A helical minibinder against glutathione transferase FosA

The starting design was a 76-residue minibinder set against FosA, a bacterial enzyme that inactivates the antibiotic fosfomycin. All structures and binding changes described here were computed, not measured.

Target sequence: MITGLNHLNLSVSNIEKSFSFYTQKLNCKPLAKWKRGAYLLAGDLWLCLSLKSNTDSQISSDYTHYAFTVTPEKLKWYRQNIEQLNLNLWQENTSEGDSLYILDPDHHKLELHIGNWQTRLAATKQNPYEDMIFFD

Starting binder sequence: GFEEMAARLIAAIEEIARGLAEGMTPEQAEEAIQRLMAANDEMLEAMESFSEEDQKKFEKMNNLAVYLIQKANELQ

The binder met the target with its second and third helices. Along helix 2, E30 and Q34 hydrogen-bonded to the target's W77 and Q84, respectively, and M37 lay against target Q24 and L85. Binder D41 and E48 formed salt bridges with target K25 and K17, while L44 and M47 rested on target E16 and K17.

On helix 3, E59 sat close to the like-charged target E16, N62 hydrogen-bonded to target E16, S20 and Q24, and N63 to target K33. Binder V66 nestled among target F19, T23, Q24 and P30, with I69 also against Q24. Binder Q70 hydrogen-bonded to the target backbone at T23 and C28, and N73 to target N27.

At each step, substitutions were made in the best design so far, called the template, and the variant was compared with it.

1. Predicted binding after M37A, E59D and E74R was far worse than that of the template. The model could not place this variant reliably, so there were no new contacts to interpret. Alanine removed most of the side chain that had reached target Q24 and L85, aspartate kept a negative charge at the position facing target E16, and binder E74 had made no steady contact. Losing the methionine was a plausible cause, but the three changes could not be separated.

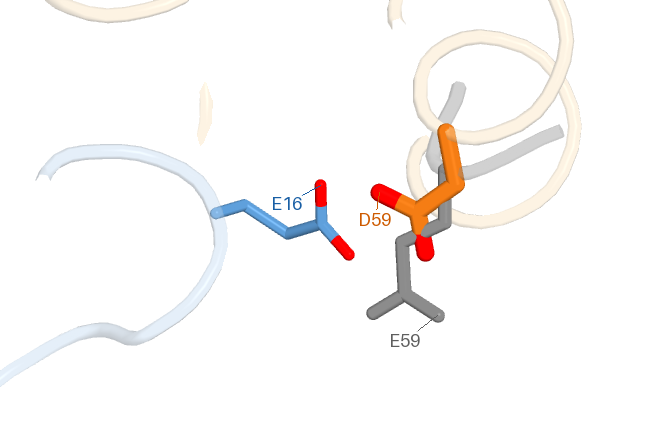
Binder substitution E59D beside target E16, with the old side chain in gray, the new one in orange and the target in blue. The close-ups each come from a single predicted structure, whose polar contacts are dashed; a bond that most other predictions lack is treated as absent in the text.

2. When introduced into the binder, Q34E impaired predicted binding. The glutamine had lain against target Q84 and hydrogen-bonded to it, whereas the glutamate only grazed target N81. The two side chains are almost the same shape, which pointed to chemistry: a carboxylate cannot donate a hydrogen bond and is costly to shield from water.

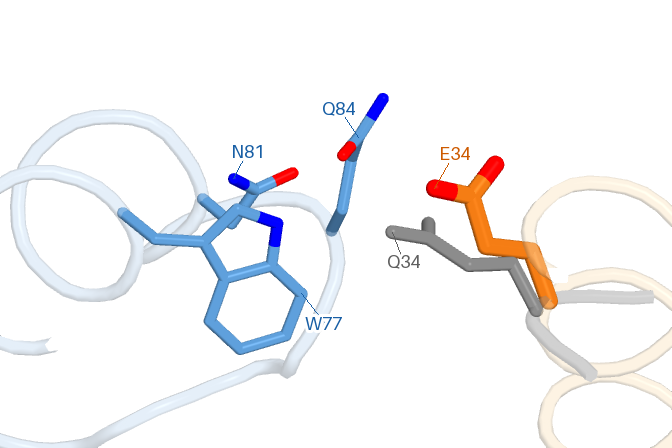
Q34E with target W77, N81 and Q84.

3. The E30L, E59L, V66W variant was expected to bind far less strongly. No dependable binding arrangement emerged. Leucine could not replace the hydrogen bond from binder E30 to target W77, although at 59 it removed a charge that had faced target E16. Tryptophan may have been too large for the space valine had filled among target F19, T23, Q24 and P30, but it was not tested alone.

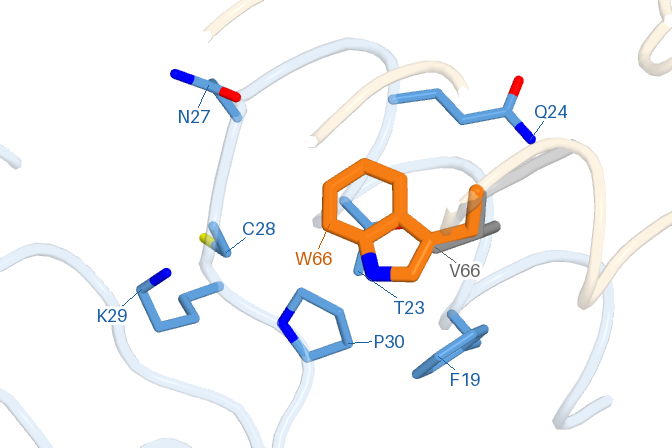
V66W, with the variant laid onto the earlier design's pose, beside target F19, T23, Q24, N27, C28, K29 and P30.

4. With Q34F installed, the design was predicted to be a superior binder. The hydrogen bond to target Q84 was gone, but the ring lay against W77, N81, Q84 and L85 on the target's helical surface. Taken with step 2, this suggested that the patch rewarded broad nonpolar coverage more than a polar bond. An aromatic ring suits both hydrophobic neighbours and the flat faces of amides. Q34F entered the template.

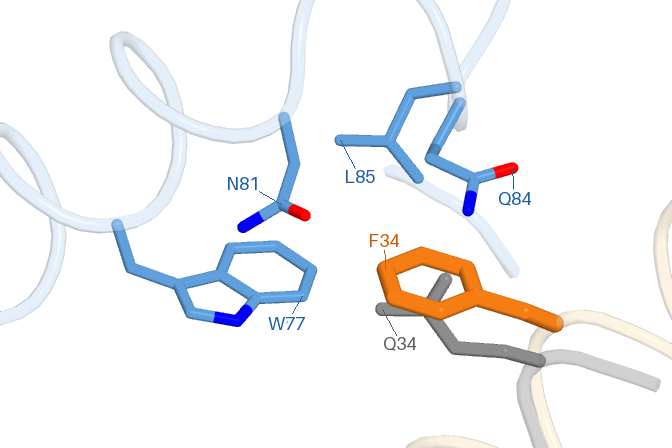
Q34F with target W77, N81, Q84 and L85.

5. For M37I, the model indicated improved binding. Methionine had touched target Q24 and L85, while isoleucine kept only the contact with Q24, so the contacts did not explain the gain. Possibly a compact, less flexible side chain fitted better next to binder F34, which already covered target L85. M37I was carried forward along with Q34F.

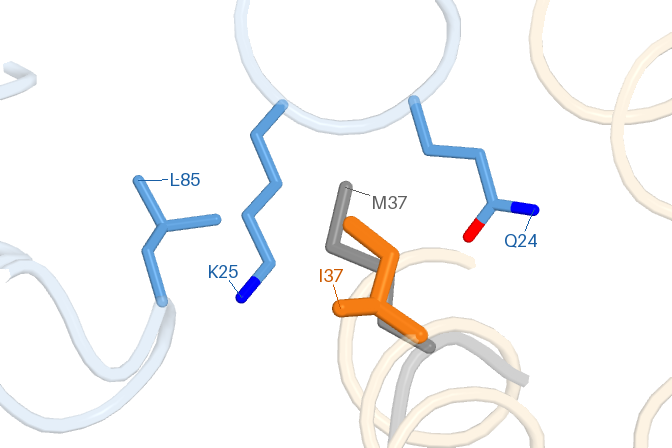
M37I with target Q24, K25 and L85.

6. With M47K in place, predicted binding fell. Methionine had rested against target E16, and the lysine hardly reached it, forming no salt bridge despite the opposite charges. A new bridge between binder E45 and target K17 did not make up the difference. The position seemed to be more useful for nonpolar contact than for charge.

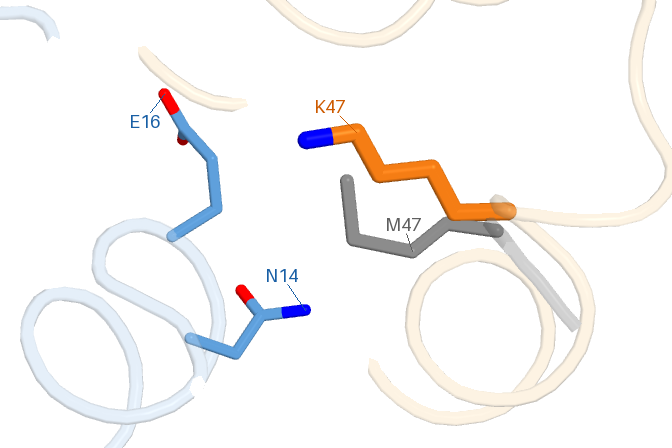
M47K with target N14 and E16.

7. Computed binding after N62Q was on par with that of the template. Asparagine had hydrogen-bonded to target E16, S20 and Q24. The longer glutamine bonded to the side chain and backbone of E16 instead, and binder N40 picked up the bond to target S20. The polar network had apparently rearranged at little cost or benefit, and the template kept N62.

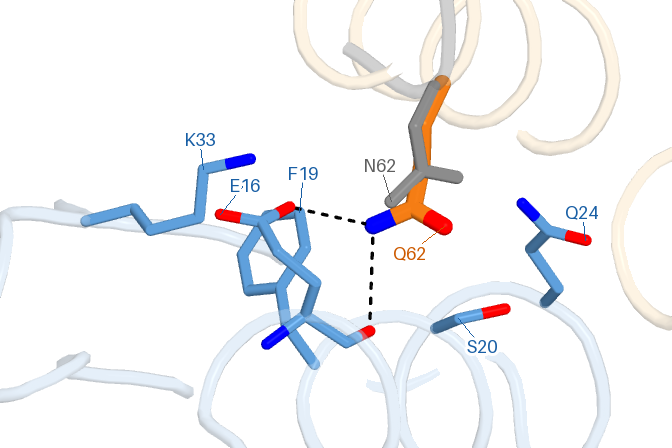
N62Q with target E16, F19, S20, Q24 and K33.

8. Introducing N40E weakened predicted binding. Asparagine had only brushed target S20 and Q24, and the glutamate made a hydrogen bond to Q24. Elsewhere, however, binder N62 lost its bond to target Q24, and binder Q70 lost one to target N27. The new bond may not have repaid the cost of bringing a charge into the interface without an oppositely charged partner.

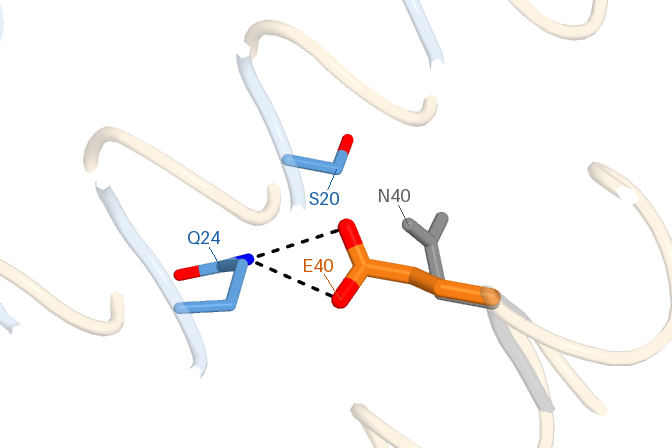
N40E with target S20 and Q24.

9. The E59K, N63E, I69L variant was expected to bind less strongly. Locally the changes looked reasonable. Binder K59 touched target E16 without the former charge repulsion, E63 replaced a hydrogen bond to target K33 with contact and a salt bridge, and L69 still lay against target Q24. Binder N62 lost its bond to target E16, but the contacts gave no clear account of the decline, and no single substitution could be blamed.

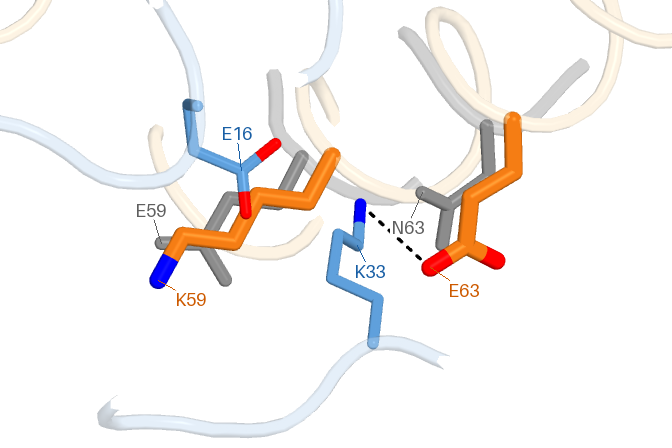
E59K and N63E with target E16 and K33.

10. With L44S installed, the design was modelled as an inferior binder. Leucine had lain across target E16 and K17, whose side chains offer nonpolar stems beneath their charged tips. Serine made only glancing contact with target K17 and S20. Binder N40 gained contacts with target S20 and Q24, and E45 bridged to target K17, but these apparently could not replace the leucine's coverage.

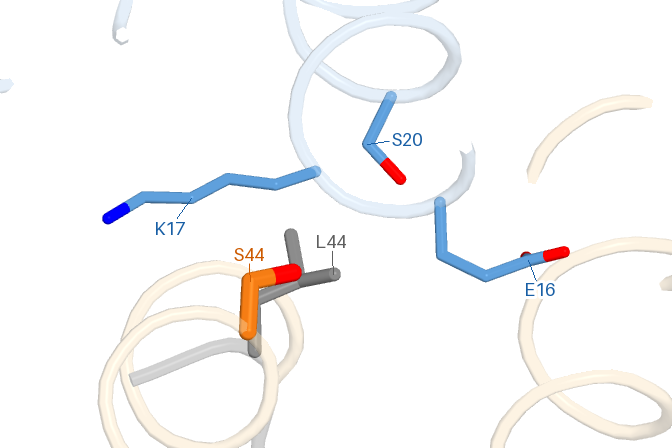
L44S with target E16, K17 and S20.

11. For F34Q, I37R and M47Q, the model indicated severely impaired binding. It found no trustworthy placement for the binder. Nonpolar side chains that had met the target's W77 patch, Q24 and E16 had all become polar or charged at once, undoing the substitutions of steps 4 and 5. The result was consistent with helix 2 relying on hydrophobic contact, though it did not reveal each position's share.

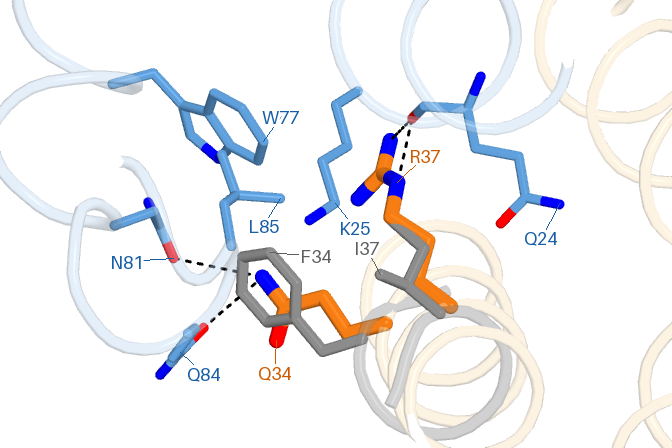
F34Q and I37R with target Q24, K25, W77, N81, Q84 and L85.

12. With L44F, N62H and N73T in place, predicted binding fell sharply. Binder F44 touched target E16, K17 and S20, and H62 hydrogen-bonded to E16 and S20 but not Q24. Binder T73 still touched target N27, without asparagine's hydrogen bond. Although binder N40 gained a bond to target Q24, M47 came away from target E16, V66 from target Q24, and Q70 from the backbone of target T23. The two larger rings may have propped the helices off the surface, but neither was tested alone.

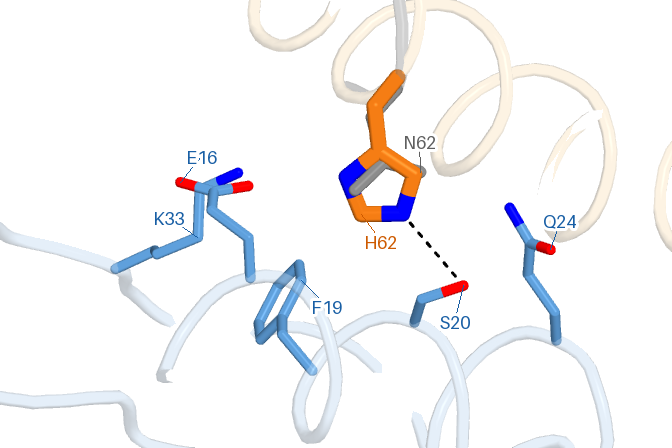
N62H with target E16, F19, S20, Q24 and K33.

13. Predicted binding after L44R, E48Y and A65K was far worse than that of the template. Arginine kept the leucine's contacts with target E16 and K17 but made no salt bridge. Tyrosine hydrogen-bonded to target N14, which binder E48 had only skimmed, and position 65 remained marginal to target Q24. As in step 12, binder M47 lost target E16 and V66 lost target Q24, and here N62 also lost its bond to Q24. Both variants had enlarged residue 44, hinting at limited room there without establishing it.

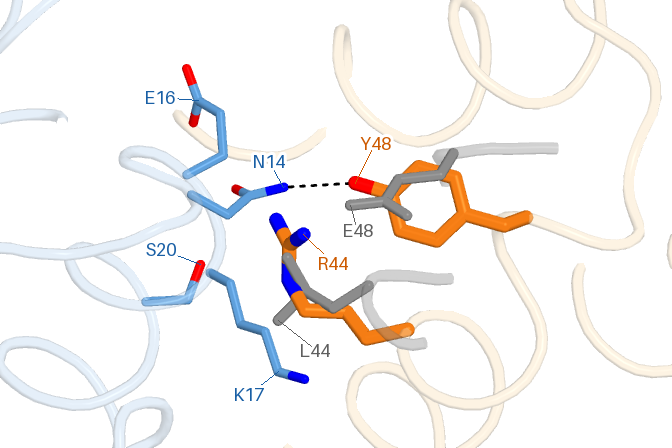
L44R and E48Y with target N14, E16, K17 and S20.

14. When introduced alone, E59Q had no appreciable effect on predicted binding. Glutamine kept the contact with target E16 and removed the meeting of like charges. That repulsion seemed to have cost little, perhaps because water screened it. The template retained E59.

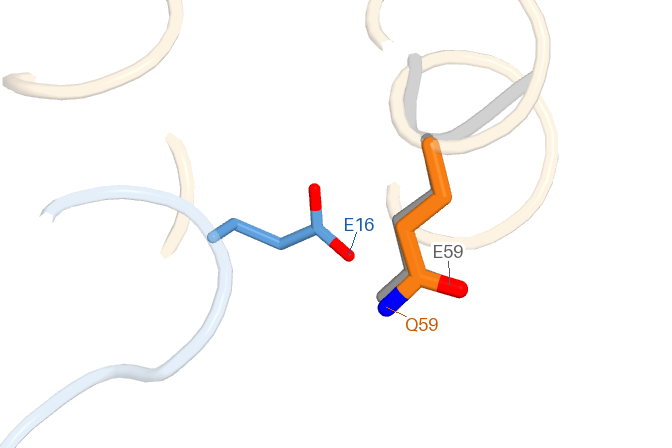
E59Q with target E16.

15. The E30D, N63Y, A65S variant was expected to bind more strongly. Aspartate preserved the hydrogen bond to target W77 and also lay against it. Tyrosine kept a hydrogen bond to target K33 while adding contact with K33 and F19, and S65, like the alanine, scarcely met target Q24. Elsewhere, binder I37 reached target K25, N40 settled against target Q24 and E45 bridged to target K17. Binder N62 gave up its bonds to target E16 and Q24, and V66 lost target F19. The tyrosine's combination of ring contact and hydrogen bonding was an attractive explanation, but the gain belonged to the set, and all three entered the template.

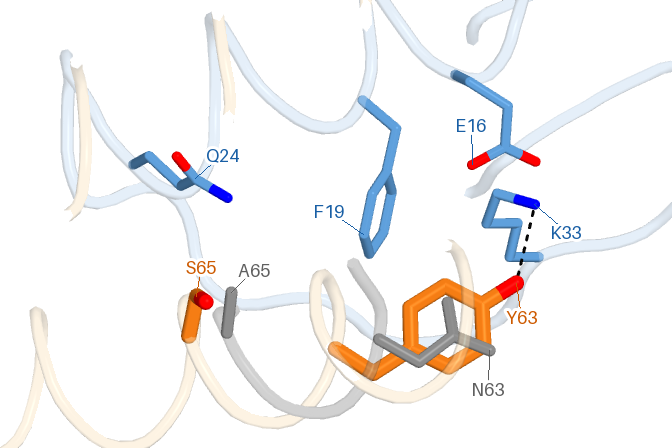
N63Y and A65S with target E16, F19, Q24 and K33.

16. With E59K installed, the design was predicted to be an equivalent binder. Lysine turned the repulsion with target E16 into a salt bridge, yet gained nothing overall, supporting the inference that charge mattered little here. It also cast suspicion on the other substitutions in step 9, although the template had since changed. E59K was not kept.

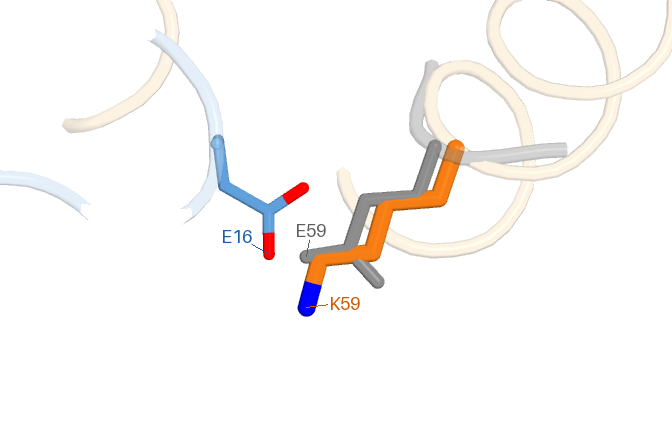
E59K with target E16.

17. For E59W, the model indicated impaired binding. Tryptophan still touched target E16 but found no new partner, and the contacts did not explain the loss. Since glutamate, glutamine and lysine had all been tolerated, a large, rigid ring may have been a poor match for a spot that suited flexible polar side chains.

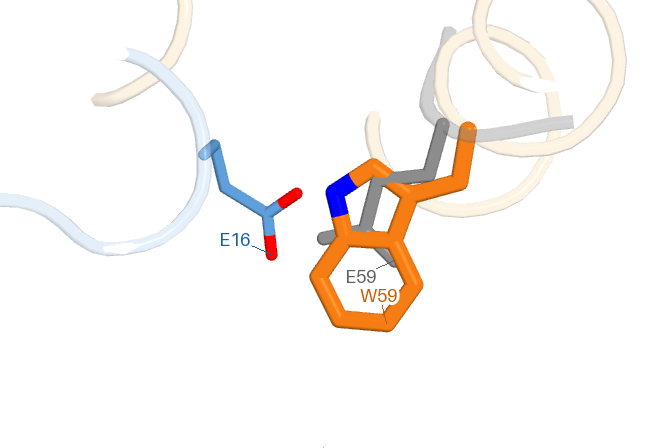
E59W with target E16.

18. With N62T in place, predicted binding stayed level. Threonine exchanged asparagine's remaining hydrogen bond, to target S20, for contact with target F19. As in step 7, binder N40 took over the bond to S20, which may explain why both replacements were tolerated. The template kept N62.

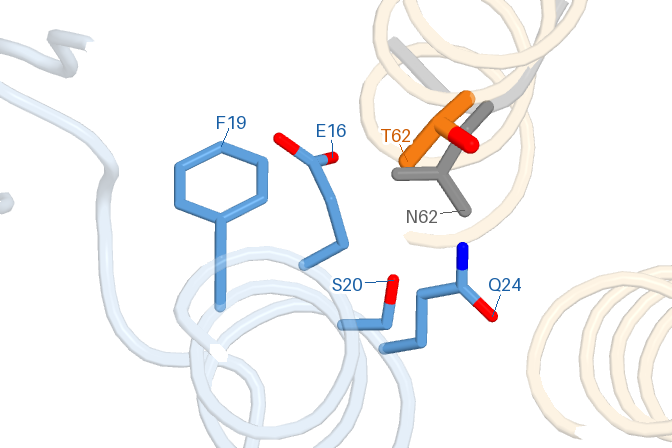
N62T with target E16, F19, S20 and Q24.

The best design was the one from step 15, carrying E30D, Q34F, M37I, N63Y and A65S. Its predicted binding was far better than that of the starting design, and its interface was modelled with confidence.

Final binder sequence: GFEEMAARLIAAIEEIARGLAEGMTPEQADEAIFRLIAANDEMLEAMESFSEEDQKKFEKMNYLSVYLIQKANELQ

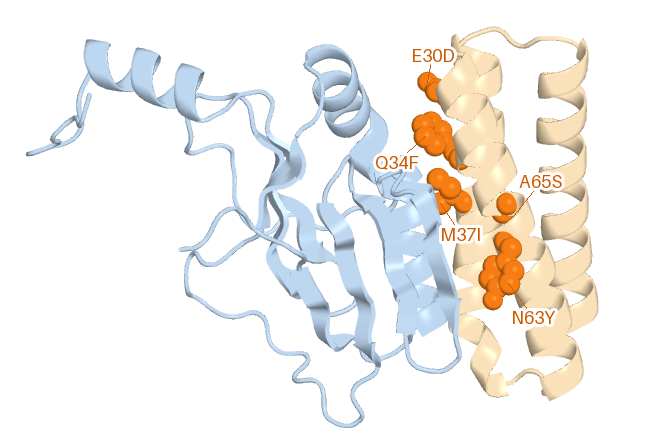
The whole final complex, with the target in pale blue, the binder in pale orange and side chains that differ from the start as orange spheres.

For this target, the predictions favored a run of nonpolar side chains along binder helix 2: an aromatic ring at 34 over target W77, N81, Q84 and L85, isoleucine at 37 against target Q24 and K25, and leucine at 44 and methionine at 47 along the target's E16 and K17 stretch. These positions had the clearest support, from single substitutions. Around them, binder D30 hydrogen-bonded to target W77, and D41 and E45 paired with target K25 and K17, though their separate worth was untested.

On helix 3, the favored design placed tyrosine at 63 against target F19 and K33, valine at 66 and isoleucine at 69 around target Q24, and glutamine at 70 bonded to the target backbone. That arrangement was not dissected residue by residue. Position 59 accepted flexible polar side chains of either charge or none, and 62 accepted asparagine, glutamine or threonine.

The predictions argued against glutamate at binder 34 or 40, serine at 44, lysine at 47 and tryptophan at 59. Less certainly, because the evidence came from combinations, they disfavored alanine or arginine at 37 and extra bulk at 44 or 66. Close-fitting nonpolar contact generally served the modelled interface better than an added hydrogen bond or salt bridge.